# A nanobody for NrdH-redoxin

A bulky tryptophan sits tucked between two cysteines near the start of our target, NrdH-redoxin from Clostridium.

Here is the target: MVKVYSTPTCPWCVKAKSYLKSQNIEFEDLNVQEDLKAREEMLNLSKQSGVPVINVDGNIVVGFDKPAIDNLLLNK

Here is the starting nanobody: EVQLVESGGGLVQAGGSLRLSCAASGSISGIYGMGWYRQAPGKQRVVVASIGLDFLTFYSNSVKGRFTISRDNAKNTVYLQMNSLKPEDTAVYYCWLKDFDLNEYWGQGTQVTVSS

This is the structural model for those sequences.
């Protein structure tokens, strides 16, 4: 299960989601600006407040770190 | 290159206040986040507070309600207002910046000492 914590105005959030879509990866798009539960989840998991944050089956990627995302997806 | 210059540390009595500043200079392409970490003697460096591009903030439970992080985008400067200081807040405080290329930068550290 892949979750993407983002805000609507974040350009790198858009890039991260577009990349996942291009790889046919399903994900939950969690808007931390509007969804307070998702916001608290992101903050607790990542211990910081920047976006995007990408959760790949419990593995937290801070920022759009394409090499890290690729590595996690290949290990599945 | 990004350089972080910290100021505002010092010695203060319990219950007192300090305001830390950290100015970022150099070739800053984009700021993913800025914040403050601290390291007490014999302990690991731990997060105190961070602030993101959209001004979303994070505070560790030990400082919630007492510390306030803020950012001045025009000056690429982050501030930490520390109120109601306790002896357990004594530590070296480090400024932290992560850019959108995922590079991390650390300041030199500024000592905060809170006496009882």
């Amino acid at each position: 299960m892949v979750k993407v914590y983002s805000t609507p105005t974040c350009p790198w959030c858009v890039k991260a989601k577009s990349y996942l879509k291009s790889q046919n990866i399903e994900f939950e798009d969690l808007n931390v600006q509007e969804d307070l539960k998702a916001r608290e989840e992101m903050l607790n998991l990542s211990k910081q407040s920047g976006v995007p944050v990408i959760n790949v089956d419990g593995n937290i990627v801070v920022g759009f770190d394409k090499p890290a995302i690729d590595n996690l997806l290949l290990n599945k | 290159e990004v350089q972080l210059v910290e100021s505002g540390g010092g010695l203060v009595q319990a219950g007192g206040s300090l305001r830390l500043s950290c100015a970022a200079s150099g070739s800053i392409s984009g700021i993913y986040g800025m914040g403050w970490y601290r390291q007490a003697p014999g302990k690991q460096r731990v997060v105190v507070a961070s602030i993101g591009l959209d001004f979303l903030t994070f505070y560790s439970n030990s400082v919630k309600g007492r510390f306030t992080i803020s950012r001045d985008n025009a000056k690429n400067t982050v501030y930490l207002q520390m109120n109601s200081l306790k002896p357990e807040d004594t530590a070296v405080y480090y400024c932290w910046l992560k850019d959108f290329d995922l590079n991390e930068y650390w300041g030199q550290g500024t000592q905060v000492t809170v006496s009882s």

Numbering runs sequentially along each chain, without an antibody scheme. Every structure and outcome we discuss is a computer prediction, and none has been measured at the bench. Each round makes replacements in the nanobody's current lead and is compared with it.

## CDR2 and the face it meets

We begin with leucine 53 to phenylalanine and phenylalanine 58 to tyrosine in CDR2, plus phenylalanine 100 to tyrosine in CDR3. The variant outperforms the start in silico and becomes the current lead. The start has no reliable docked position, but now Phe53 meets the target's Thr9, Cys10 and Val51. Tyr58 lies against its Leu43, Lys47 and Gln48, and Tyr100 against its Trp12. Rings offer broad surfaces for such packing, though we cannot say which replacement matters most.

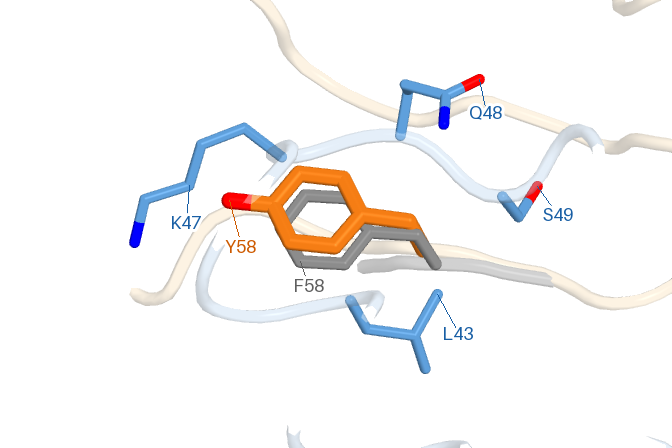
Phenylalanine 58 to tyrosine near the target's Leu43, Lys47 and Gln48, with the old side chain gray, the new one orange and the target blue. The close-ups each come from a single predicted structure, whose polar contacts are dashed; the discussion ignores those that don't recur across predictions.

Next come glycine 33 to alanine in CDR1, and aspartate 54 to leucine and leucine 56 to valine in CDR2. In silico this outperforms the current lead, and we keep all three. Ala33 only grazes the target. Position 54 trades a hydrogen bond to the target's Gln33 for packing against it. Val56 retains contact with the target's Arg39 and a backbone bond to its Ser49, and adds its Leu43. The binder's Ile51 also gains a backbone bond to Ser49, while Phe53 reaches the target's Thr7 and Val32, suggesting that the whole loop seats more snugly.

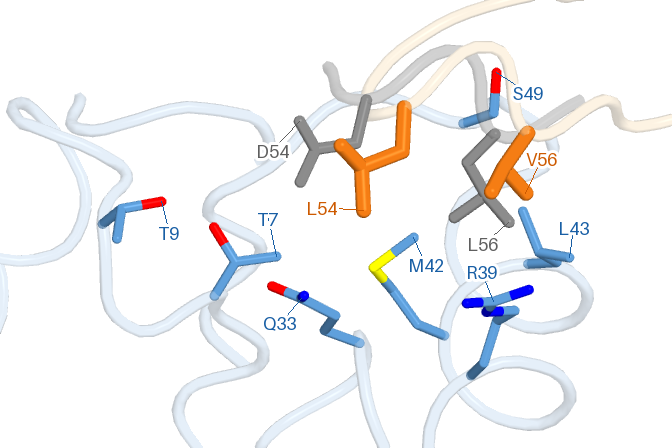
Leucine 56 to valine and aspartate 54 to leucine, with the target's Gln33, Arg39, Leu43 and Ser49.

## Along CDR2 and CDR3

Round three combines isoleucine 51 to leucine in CDR2 with tyrosine 100 to proline and leucine 102 to phenylalanine in CDR3. It underperforms badly, with no dependable pose. In the current lead, Ile51 bonds to the target's Ser49, Tyr100 covers its Trp12, and Leu102 touches its Gly63 and Asp65. Proline removes an aromatic ring and constrains the backbone, which makes it a plausible culprit.

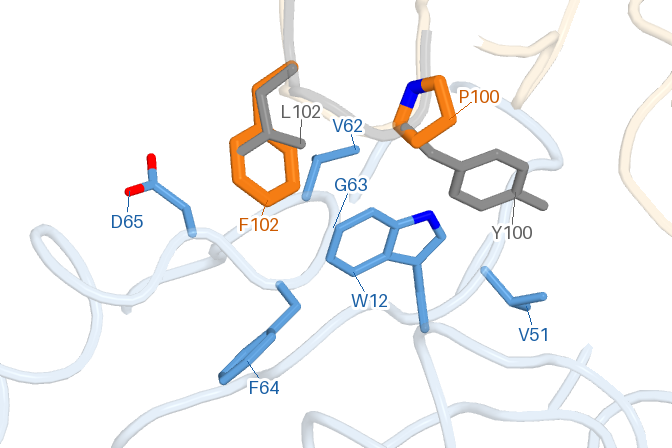
Leucine 102 to phenylalanine and tyrosine 100 to proline, with the target's Trp12, Gly63 and Asp65.

Now take leucine 54 to glycine, valine 56 to isoleucine and, in CDR3, lysine 98 to methionine. This falls far short in silico, and the model cannot place it reliably. The original residues pack against the target's Gln33, its Arg39 and Leu43, and its Val62, respectively. Glycine may loosen the loop, or isoleucine may crowd the target's helix.

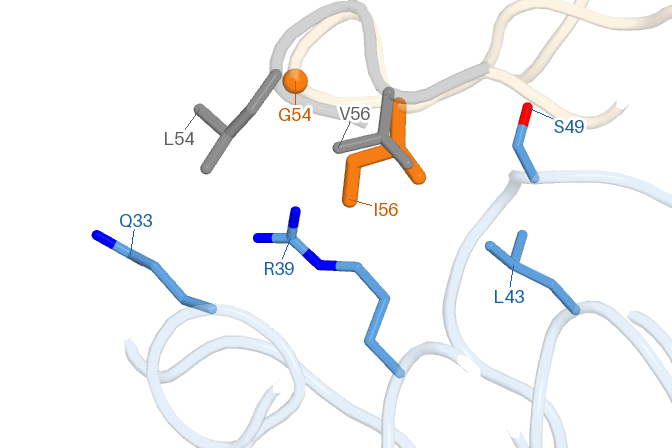
Valine 56 to isoleucine and leucine 54 to glycine, overlaid on the earlier pose near the target's Gln33, Arg39 and Leu43.

With isoleucine 51 to valine, tyrosine 58 to arginine and tyrosine 100 to lysine, the design underperforms heavily. No convincing pose remains. The rings that cover the target's Leu43 and Trp12 both give way to flexible, charged chains, and Arg58 would bring positive charge near the target's Lys47.

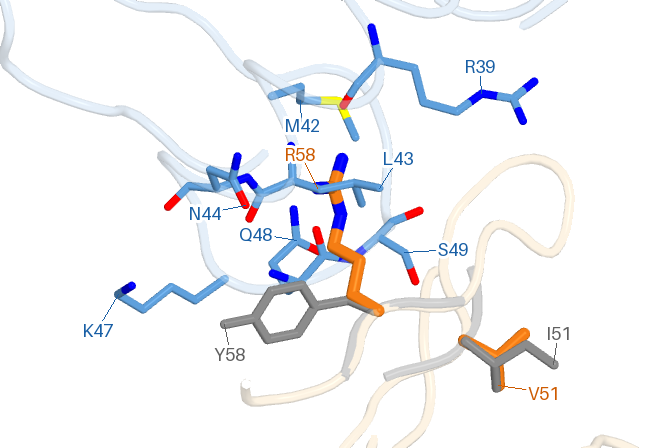
Tyrosine 58 to arginine and isoleucine 51 to valine, overlaid on the earlier pose near the target's Leu43, Lys47 and Ser49.

Round six tries phenylalanine 53 to leucine, tyrosine 58 to phenylalanine and leucine 102 to glutamate, and it underperforms the current lead. Phe53 lies among the target's Thr7, Val32, Arg39, Met42 and Val51, with a backbone bond to its Ser49, whereas leucine holds only Val51. Phe58 keeps the tyrosine's partners. Glu102 puts negative charge beside the target's Asp65. Lost packing and repulsion could both contribute.

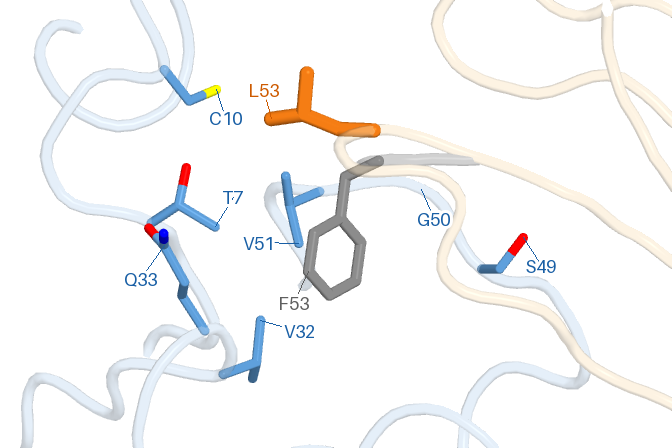
Phenylalanine 53 to leucine, with the target's Thr7, Val32 and Val51.

What about phenylalanine 53 to tyrosine, leucine 54 to isoleucine and leucine 102 to tyrosine? These also underperform in silico. Tyr53 leaves the phenylalanine's partners for the target's Cys10, and Ile54 shifts from the target's Gln33 to its Thr7. Tyr102 keeps the target's Asp65 but loses its Gly63. Val56 gains packing on the target's Ser49, apparently too little to compensate. Perhaps the niche around position 53 has no place for a hydroxyl.

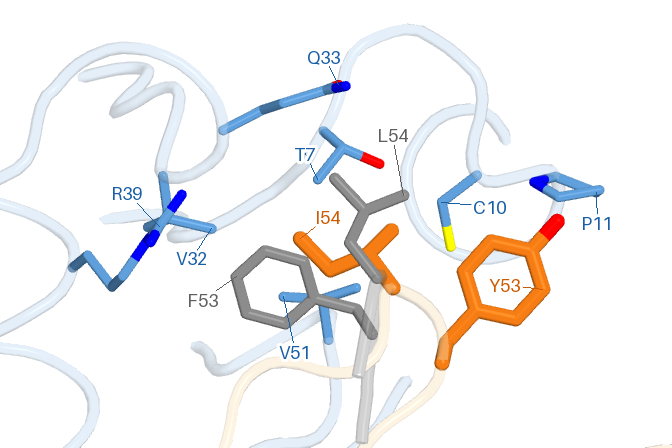
Phenylalanine 53 to tyrosine and leucine 54 to isoleucine, with the target's Thr7, Cys10 and Gln33.

## The target's central loops

We turn to tyrosine 32 to aspartate in CDR1, with tyrosine 58 to threonine and tyrosine 100 to phenylalanine. The variant underperforms by a wide margin and finds no settled pose. The binder's Tyr32 normally hydrogen-bonds to the backbone of the target's Gly50, Pro52 and Gly63 while packing against its Val51 and Val62. Aspartate is probably too short and polar to do both jobs, although the other replacements share suspicion.

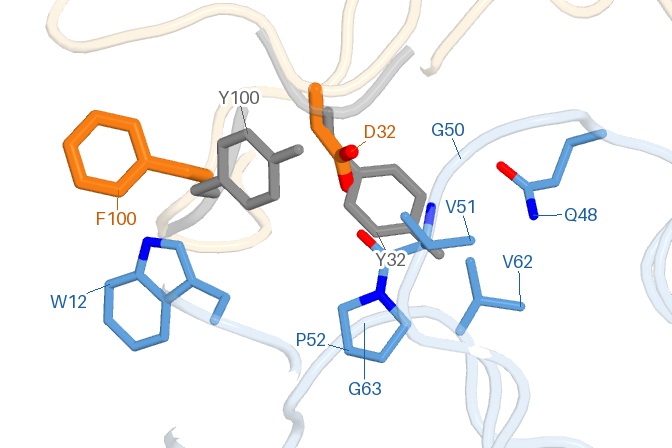
Tyrosine 32 to aspartate and tyrosine 100 to phenylalanine, overlaid on the earlier pose near the target's Trp12, Gly50, Pro52 and Gly63.

Round nine stays within CDR2: phenylalanine 53 to tyrosine, leucine 54 to serine and tyrosine 58 to leucine. It trails far behind in silico, with its docking uncertain. Tyr53 still has a pose in round seven, so the smaller side chains facing the target's Gln33 and Leu43 may deepen the loss.

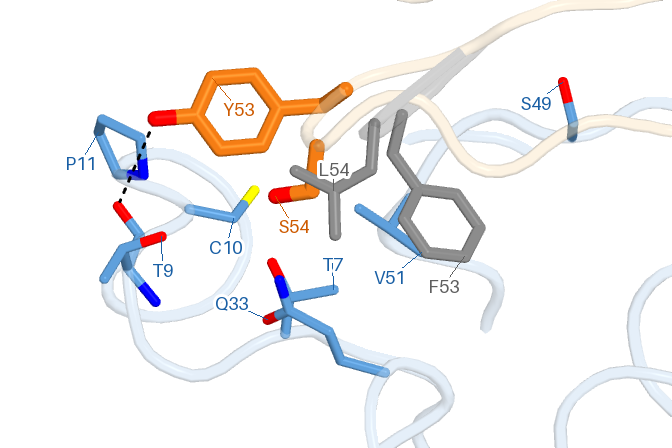
Phenylalanine 53 to tyrosine and leucine 54 to serine, with the target's Thr7, Cys10, Gln33 and Val51.

A single CDR2 replacement follows, serine 50 to asparagine. It performs about level with the current lead and is not kept. Both residues pack against the target's Gln48 and hydrogen-bond to its Ser49. The longer asparagine also reaches the backbone of the target's Lys47, but the binder's Ile51 loses its bond to Ser49, which looks like an even trade.

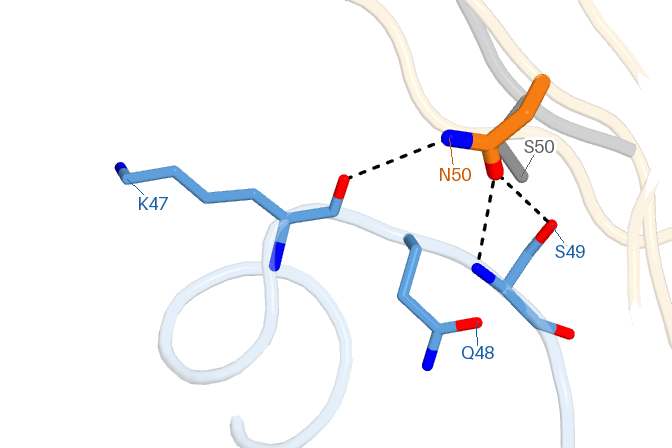
Serine 50 to asparagine, with the target's Lys47, Gln48 and Ser49.

Then come tyrosine 32 to valine, glycine 52 to aspartate in CDR2, and phenylalanine 53 to leucine. Together they underperform severely, leaving no trustworthy pose. Valine cannot supply the tyrosine's hydrogen bonds to the target's backbone, and leucine offers less packing surface than phenylalanine. Aspartate adds bulk and charge where the binder's Gly52 bonds to the target's Ser49.

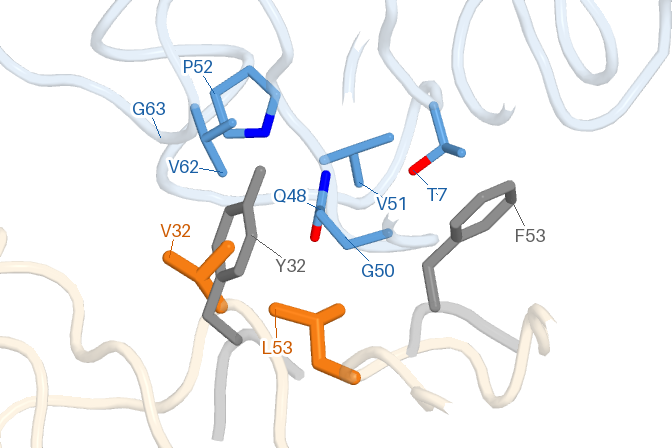
Tyrosine 32 to valine and phenylalanine 53 to leucine, with the target's Thr7, Gly50, Val51 and Gly63.

## In and around CDR1 and CDR2

Round twelve joins methionine 34 to isoleucine in CDR1 with serine 50 to asparagine and phenylalanine 55 to aspartate in CDR2. This outperforms the current lead in silico, and all three carry forward. Asn50 makes the same trade as before, while positions 34 and 55 have no lasting target contact in either form. Since Asn50 alone is neutral, the gain probably involves those two, but the contacts do not explain it.

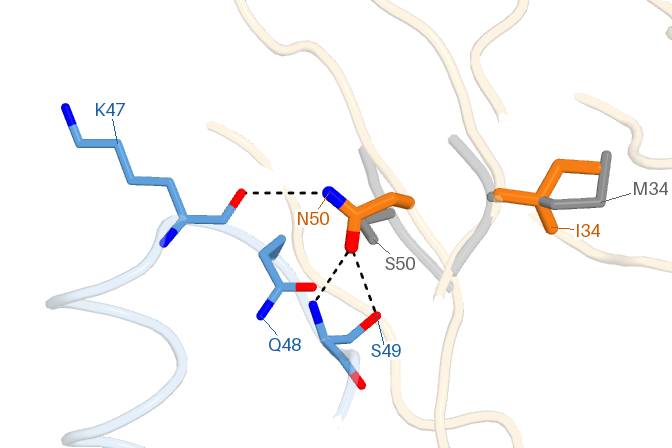
Serine 50 to asparagine and methionine 34 to isoleucine, with the target's Lys47, Gln48 and Ser49.

Isoleucine 31 to valine, alone in CDR1, outperforms that design and gives us a new current lead. Neither residue touches the target consistently. Trimming a methyl group may help the loop settle, but that is a guess.

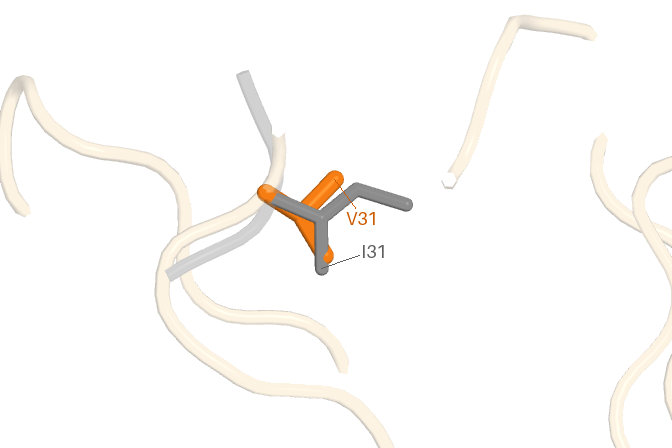
Isoleucine 31 to valine, with no target residue close enough to draw.

## Facing the target's Ser49 loop and Trp12

Here we have glycine 52 to threonine, leucine 54 to glutamine and tyrosine 100 to arginine. The design underperforms sharply and has no clear pose. Threonine adds a branched side chain beside the target's Ser49, and more polar chains replace those packed against its Gln33 and Trp12. Any of these could be responsible.

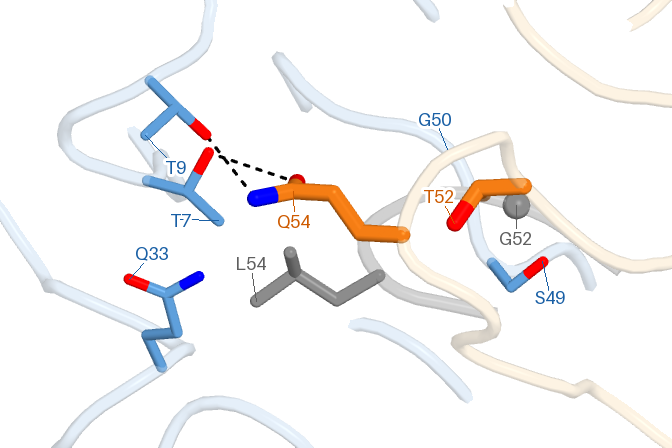
Glycine 52 to threonine and leucine 54 to glutamine, with the target's Gln33, Ser49 and Gly50.

For asparagine 50 to serine, leucine 54 to alanine and lysine 98 to arginine, the result is a large underperformance in silico. Ser50 preserves the bonding to the target's Ser49, and Arg98 even adds a bond to the backbone of its Val62. Ala54, however, loses the target's Gln33. Serine and asparagine tie in round ten, so suspicion falls on positions 54 and 98.

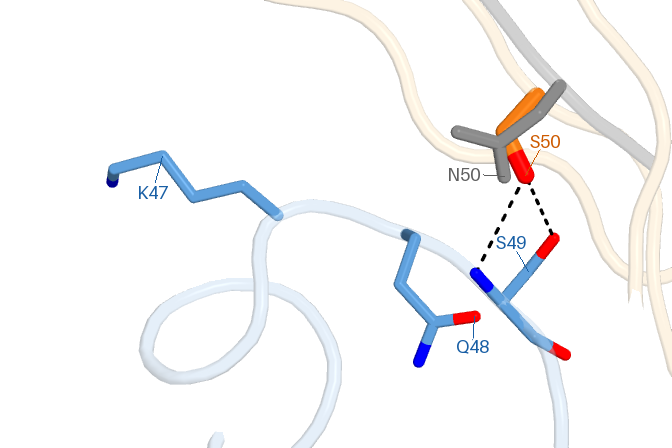
Asparagine 50 to serine, with the target's Lys47, Gln48 and Ser49.

Round sixteen tests glycine 52 to leucine by itself. It underperforms drastically, and the docking becomes unreliable. This time one replacement takes the blame. Glycine's backbone bonds to the target's Ser49, and that close approach probably leaves no room for a side chain, which also fits the aspartate and threonine variants.

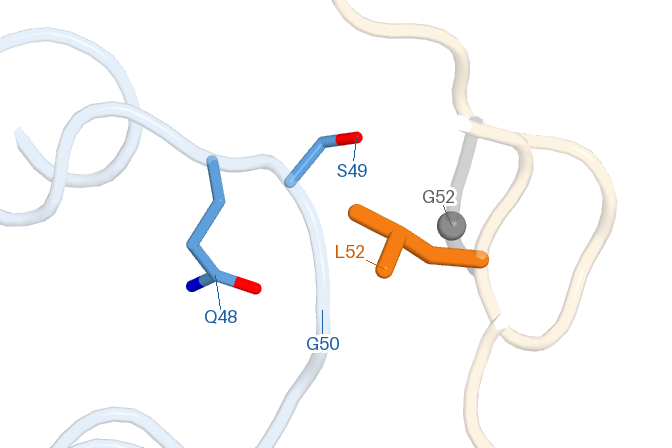
Glycine 52 to leucine, with the target's Gln48, Ser49 and Gly50.

Consider phenylalanine 53 to glutamine, with tyrosine 100 to histidine and aspartate 101 to serine in CDR3. In silico, these leave the design far below the current lead. Gln53 touches only the target's Cys10 and Val51, abandoning most of the ring's partners. His100 still meets the target's Trp12, but position 101 loses its faint contact there, and Lys98 comes away from the target's Val62. Putting a polar chain in the ring's largely nonpolar niche is a likely cost.

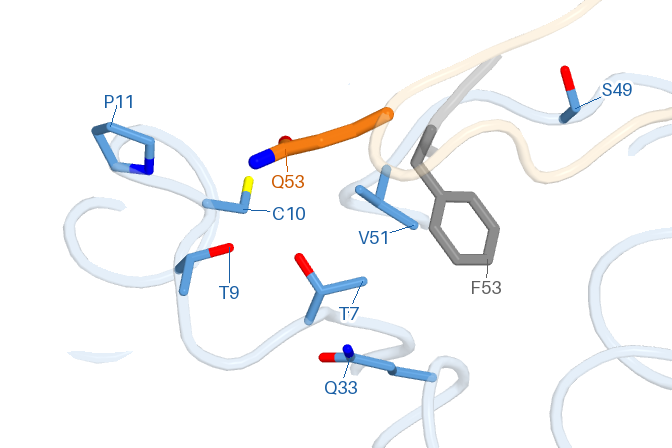
Phenylalanine 53 to glutamine, with the target's Thr7, Cys10 and Val51.

Round eighteen brings tyrosine 32 to aspartate, tyrosine 58 to asparagine and leucine 102 to phenylalanine. It underperforms greatly, without a credible pose. Short polar residues replace the rings lying against the target's Val51 and Leu43, and a larger side chain faces its Gly63 and Asp65. We cannot separate their effects.

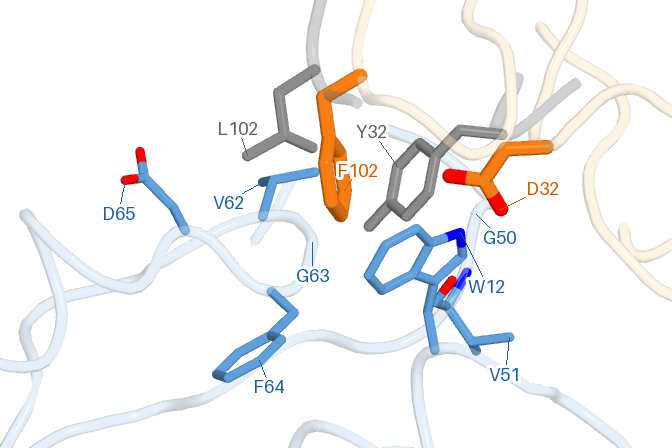
Tyrosine 32 to aspartate and leucine 102 to phenylalanine, with the target's Val51, Val62, Gly63 and Asp65.

## What this target wants

The best design comes from round thirteen and carries the replacements from rounds one, two and twelve as well. It far outperforms the start in silico, with a confidently predicted interface.

Its sequence is: EVQLVESGGGLVQAGGSLRLSCAASGSISGVYAIGWYRQAPGKQRVVVANIGFLDVTYYSNSVKGRFTISRDNAKNTVYLQMNSLKPEDTAVYYCWLKDYDLNEYWGQGTQVTVSS

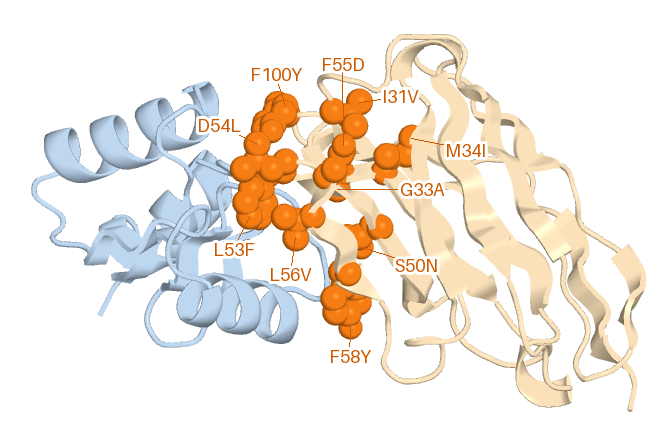
The final complex, with the target pale blue, the binder pale orange and side chains that differ from the start as orange spheres.

The predictions favor a CDR2 whose backbone hugs the target's Ser49, with serine or asparagine at binder position 50 and glycine at 52. They favor phenylalanine at 53, among the target's Thr7, Val32, Arg39, Met42 and Val51. Leu54 and Val56 supply nonpolar packing against the target's Gln33 and Leu43.

Around that loop, they favor tyrosines: the binder's Tyr32 to pack and bond to the target's backbone, Tyr58 over its Leu43, Lys47 and Gln48, and Tyr100 against its Trp12. The binder's Lys98 and Leu102 cover the target's Val62 to Asp65 stretch. Residues away from the interface count too, as the binder's Val31 shows.

The predictions argue against adding a side chain at binder position 52, swapping the rings for small or charged residues, shrinking Leu54, or placing an acid beside the target's Asp65. Only the first of these is tested in isolation, and the rest are inferred from combined replacements.